Side-chain replacements in a minibinder against an HTH cro/C1-type domain-containing protein

The target was an HTH cro/C1-type domain-containing protein, modelled with this sequence: MTTSDMIRELCEKKNISLAELARRIGQSPQNFNKKLKRGTVSFEEMMEIAKALNVKFEQAFVLPNGQKINGFKSV

The starting design was a 72-residue minibinder: PEEGEISESDTGLLMDVQFAISELQELAQQPQTQQNQQRRRRVQQRLNRRIRRNRHRLQRIGRVLRRRRRQA

All structures and changes in binding described here were predicted by computation, and none was measured experimentally.

The first variant combined the binder replacements E26D and R53A and was predicted to weaken binding relative to the starting design, which remained the reference. In that design, E26 on the first helix formed a salt bridge with target K37, while R53 on the second helix only grazed target E12. The variant could not be placed reliably on the target. Aspartate keeps the charge of glutamate but is one methylene shorter, so it may have reached the lysine less easily, although R53A could also have contributed.

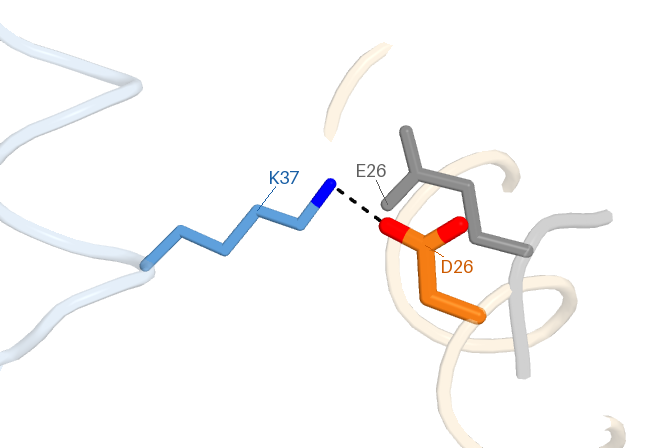
Binder replacement E26D beside target K37, with the old side chain in gray, the new one in orange and the target in blue. Only one of the repeated predictions is pictured each time, with dashes for its possible hydrogen bonds; the discussion ignores those that don't recur across predictions.

Replacing two first-helix residues with leucine, M15L and F19L, was computed to be strongly unfavorable. In the reference, binder M15 lay against target A19 and P29, and binder F19 covered target P29, Q30 and N33. The prediction gave no dependable arrangement for the new complex. Both positions stayed hydrophobic, which suggests that this surface required a particular shape, such as a flexible methionine or a flat aromatic ring, that branched leucine did not supply.

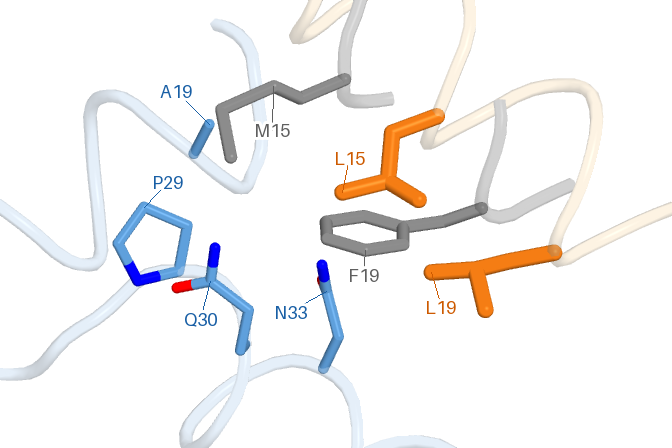
Binder replacements F19L and M15L with target A19, P29, Q30 and N33.

The variant carrying L13V and E26D came out behind in the prediction. Binder L13 had made only marginal contact with target S17, whereas E26 had paired with target K37, and the position of the altered binder was uncertain. A second setback involving E26D pointed toward the shortened acid as a cause, though it was not tested alone.

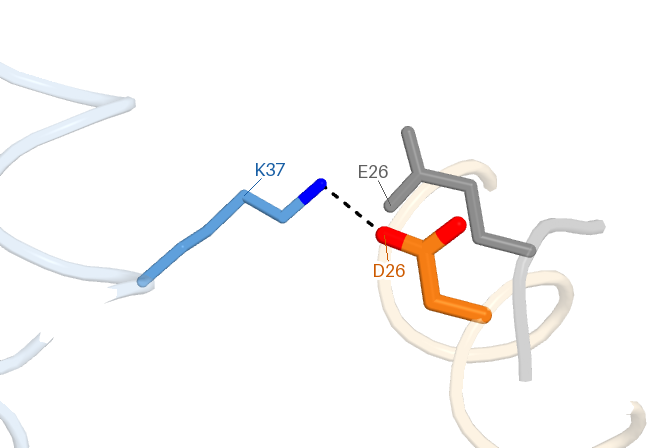
Binder replacement E26D near target K37.

F19I together with R53E was predicted to weaken binding considerably. Isoleucine removed the binder's ring from target P29, Q30 and N33, and glutamate put a negative charge at a position bordering the acidic target E12. Poorer packing and charge repulsion were both plausible, but without a trustworthy model of the complex they could not be distinguished.

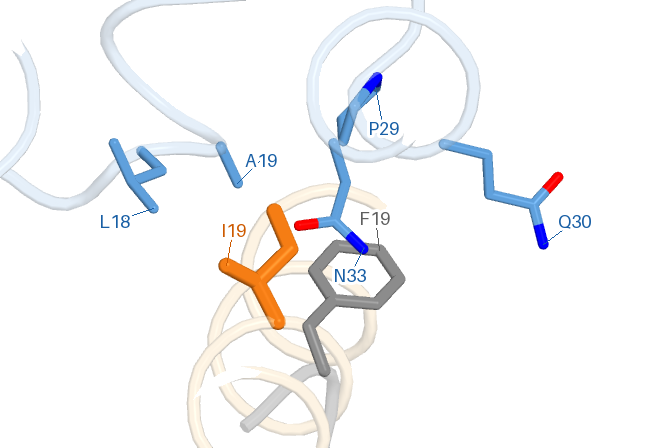
Binder replacement F19I with target L18, A19, P29, Q30 and N33.

With F19M and N36Q, the design fell far behind the reference in the prediction. Its placement on the target was unresolved. Because binder N36, on the second helix, had no persistent contact with the target, F19M was the likelier cause. Methionine is hydrophobic and adaptable, but it lacks the broad, rigid face that phenylalanine had presented to target P29, Q30 and N33.

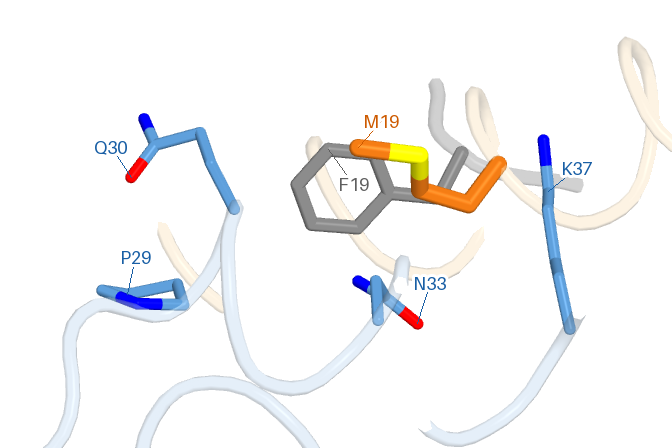
Binder replacement F19M with target P29, Q30, N33 and K37.

The pair G12D and R46W was computed to be favorable, and this variant became the reference. On the first helix, binder G12 had only brushed target S17 and A19. The new aspartate rested against target A19 and formed a salt bridge with target R23, although it also lay near the like charge of target E20. On the second helix, binder R46 had formed salt bridges with target D5 and E12 while leaning on target R8. Tryptophan gave up those bridges and lay against target R8 and L18. Its large neutral ring may have suited an arginine and a leucine better than a positive side chain did, but the gain could not be divided between the two replacements.

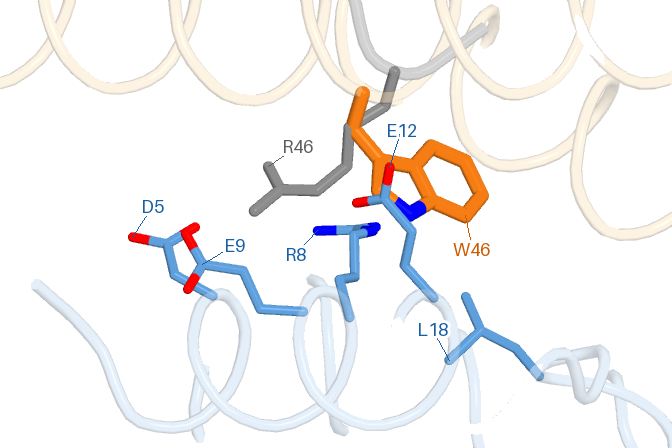
Binder replacement R46W with target D5, R8, E9, E12 and L18.

Introducing R42K and R50Y into the new reference was predicted to weaken binding greatly. Binder R42 had both touched target D5 and formed a salt bridge with it, whereas lysine kept the contact without the bridge. Binder position 50 remained at the fringe of target S17 with either side chain. The lost bridge was thus the clearest difference, suggesting that the longer reach and forked guanidinium group of arginine mattered in addition to its charge.

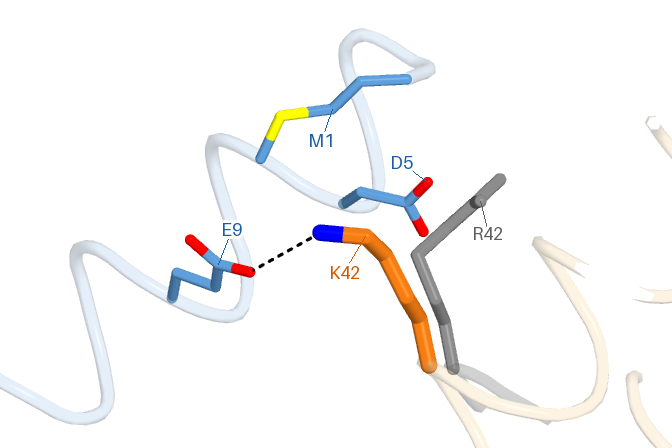
Binder replacement R42K with target M1, D5 and E9.

A variant with F19Y and R49K was computed to be unfavorable. In this reference, binder F19 contacted target Q30 and N33, and tyrosine retained only the N33 contact. Binder R49 had lain along target E12 in a salt bridge, while lysine scarcely reached it. A new hydrogen bond from binder D12 to target S17 evidently did not compensate. The added hydroxyl, the shorter basic side chain or both may have loosened the fit.

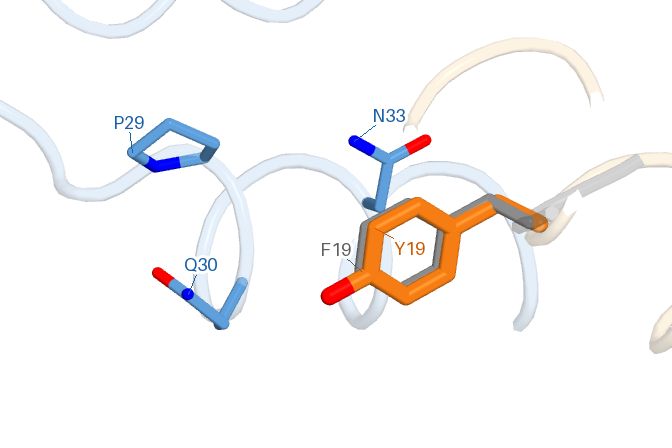
Binder replacement F19Y with target P29, Q30 and N33.

E8D, combined with the reversion W46R, came out behind in the prediction. Binder E8 had formed a salt bridge with target R23, but the shorter aspartate held no lasting contact. The restored R46 regained its bridge to target E12, lost the contact with target L18 and brought a positive charge close to target R8. Binder D12 gained packing and a hydrogen bond with target S17. The result was consistent with a preference for tryptophan at position 46, with the caveat that position 8 had changed too.

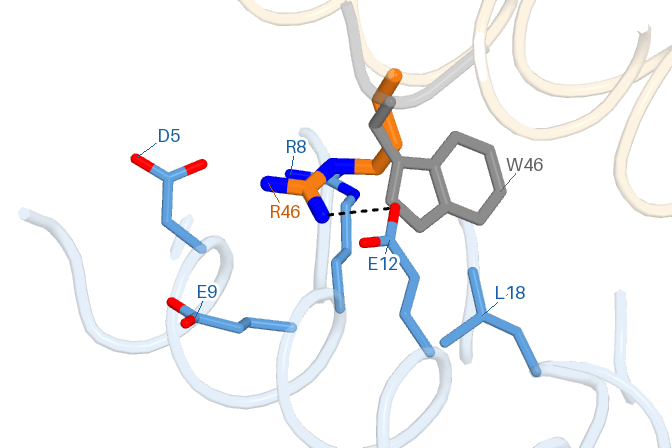
Binder replacement W46R with target D5, R8, E9, E12 and L18.

For D12E with V43D, the computed effect was highly unfavorable. Binder D12 had sat against target A19, bridged to target R23 and close to target E20, and binder V43 had lightly touched target R8. No reliable binding geometry emerged, so any explanation was tentative. A longer acid at position 12 might have fitted poorly among the neighboring charges, and aspartate at position 43, a weak helix former, might have disturbed the second helix.

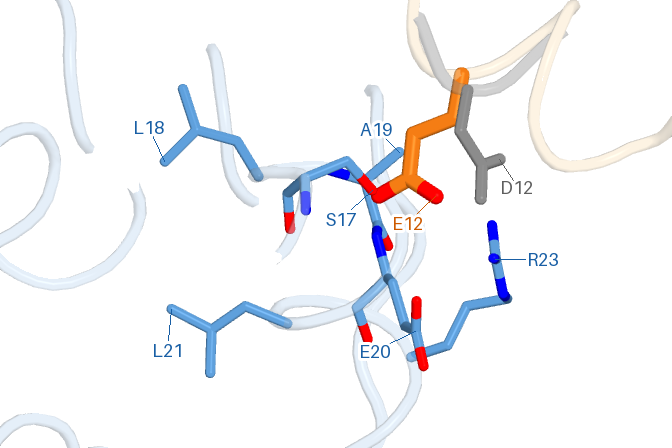
Binder replacement D12E, with the variant superimposed on the reference pose, near target S17, L18, A19, E20, L21 and R23.

F19Q and R53L were together predicted to weaken binding sharply. In the reference, binder F19 lay on target Q30 and N33, and binder R53 by then rested against target E12 in a salt bridge. The variant could not be positioned with confidence. It lacked both the aromatic ring on one helix and a positive charge on the other, and either loss could have been costly.

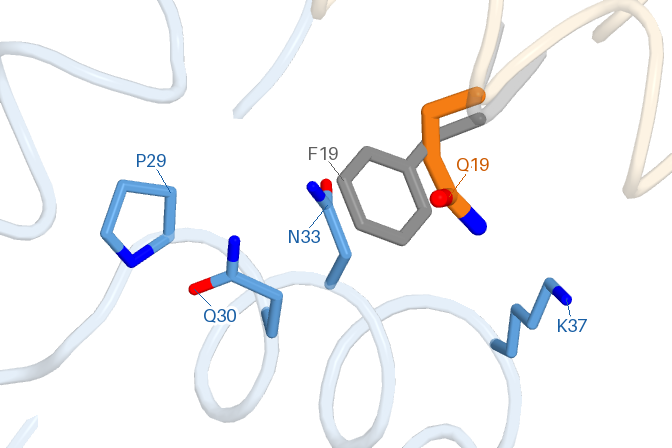
Binder replacement F19Q with target P29, Q30, N33 and K37.

Pairing F19M with R39E left the design far behind in the prediction. Binder R39 had formed a salt bridge with target D5 while lying near the like charge of target R8, so reversing its charge could have exchanged one repulsion for another. The modelled complex was too uncertain to show this. Methionine again removed the ring that had covered target Q30 and N33, and a large setback with a different partner replacement strengthened the case for phenylalanine.

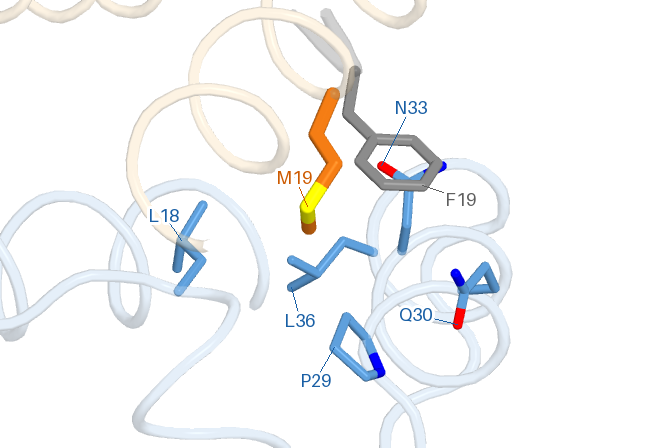
Binder replacement F19M with target L18, P29, Q30, N33 and L36.

The combination of E8Q and R50L was predicted to strengthen binding and was carried forward as the reference. Binder Q8 kept only a glancing contact with target R23 in place of the salt bridge, and L50 lost the faint contact that arginine had made with target S17. Elsewhere, binder S22 gained a hydrogen bond to target K37. The contacts at the replaced positions did not explain the improvement, but they indicated that the salt bridge from position 8 was dispensable.

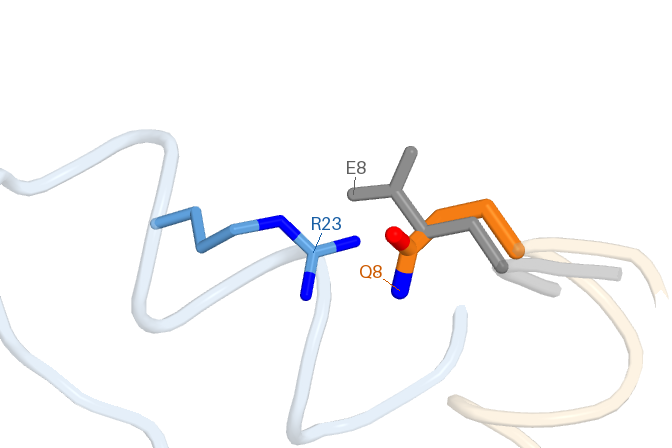
Binder replacement E8Q beside target R23.

R40F and V43L, both on the second helix, came out ahead in the prediction, and the variant became the reference. Binder position 40 had no sustained contact with the target before or after. At position 43, valine had only skimmed target R8, whereas leucine settled against it. The longer hydrophobic side chain probably improved packing on an arginine already contacted by binder W46, although an indirect effect of R40F could not be excluded.

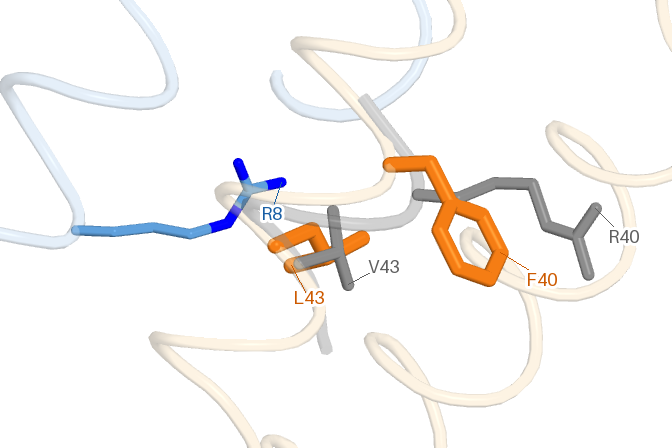
Binder replacements V43L and R40F with target R8.

The variant bearing E26N and W46Q was computed to be markedly unfavorable. Binder E26 had lain against target K37 in a salt bridge, and the shorter, neutral asparagine made no stable contact. Binder W46 had contacted target R8 and L18 and formed a hydrogen bond to the R8 backbone, while glutamine kept only the packing against R8. Both helices therefore lost interactions, which may account for the size of the decline.

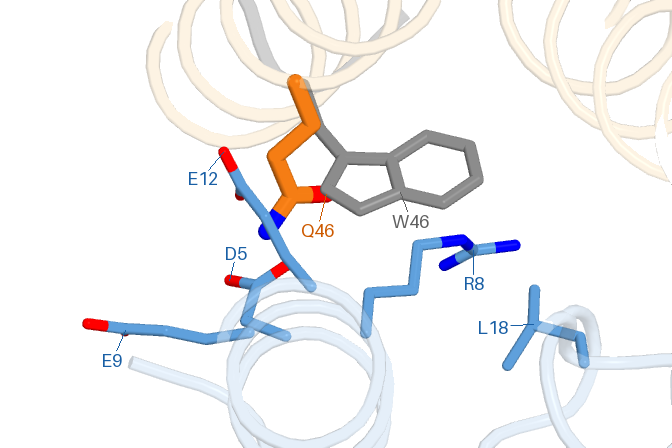
Binder replacement W46Q with target D5, R8, E9, E12 and L18.

The reversion Q8E, made with D12M, was predicted to weaken binding. Binder Q8, which in this reference rested on target R23, regained the salt bridge as glutamate. Binder M12 lay against target A19 and R23, giving up the aspartate's bridge to R23 along with the like-charge approach to target E20. Binder M15 also gained contact with target A19. The added packing did not offset the changes, suggesting that target R23 was better paired with an acid at position 12 than at position 8.

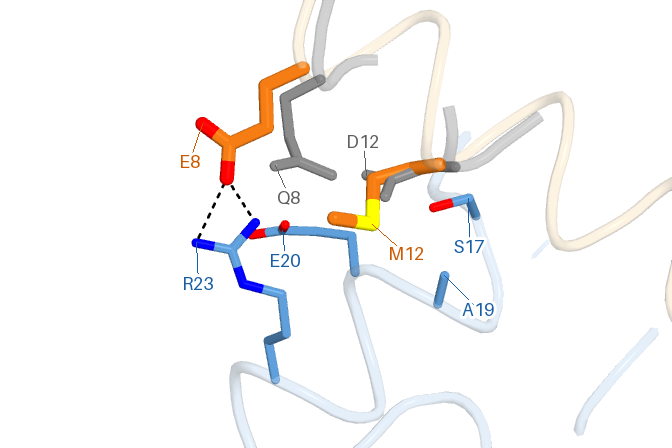
Binder replacements D12M and Q8E with target S17, A19, E20 and R23.

The best design overall carried E8Q, G12D, R40F, V43L, R46W and R50L. It had a confidently modelled interface and came out far ahead of the starting design in the prediction. Its sequence was: PEEGEISQSDTDLLMDVQFAISELQELAQQPQTQQNQQRFRRLQQWLNRLIRRNRHRLQRIGRVLRRRRRQA

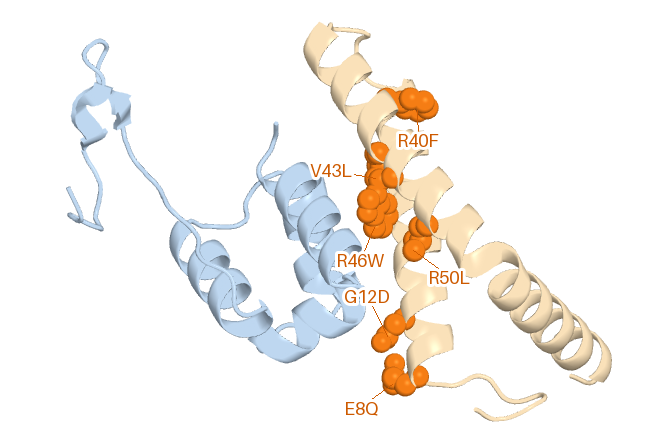
The whole final complex, with the target in pale blue, the binder in pale orange and the side chains that differ from the start as orange spheres.

On the binder's first helix, the predictions favored phenylalanine at position 19, against target P29, Q30 and N33. They also favored acids facing the target's basic residues, with a short aspartate at position 12 for target R23 and a longer glutamate at position 26 for target K37, while neutral glutamine sufficed at position 8. In the best design, binder M15 contacted target P29, binder D16 formed hydrogen bonds to the backbone of target L18 and A19, and binder E23 bridged to target R8. D16 and E23 were never varied, so their importance was inferred from the structure alone.

On the second helix, the predictions favored hydrophobic side chains around target R8, with leucine at position 43 and, at position 46, a tryptophan large enough to reach target L18 as well. Arginines flanked this patch, with binder R42 pairing with target D5, and R49 and R53 with target E12. Variants fared worse when they replaced binder F19, even with tyrosine, exchanged W46 for a polar residue, shortened E26, lengthened D12, or replaced these arginines, even with lysine at positions 42 and 49. Because replacements always came in pairs, each preference remained an inference, best supported at position 19. Overall, the predictions favored an aromatic anchor on each helix, supported by charged side chains matched to their partners in length as well as sign.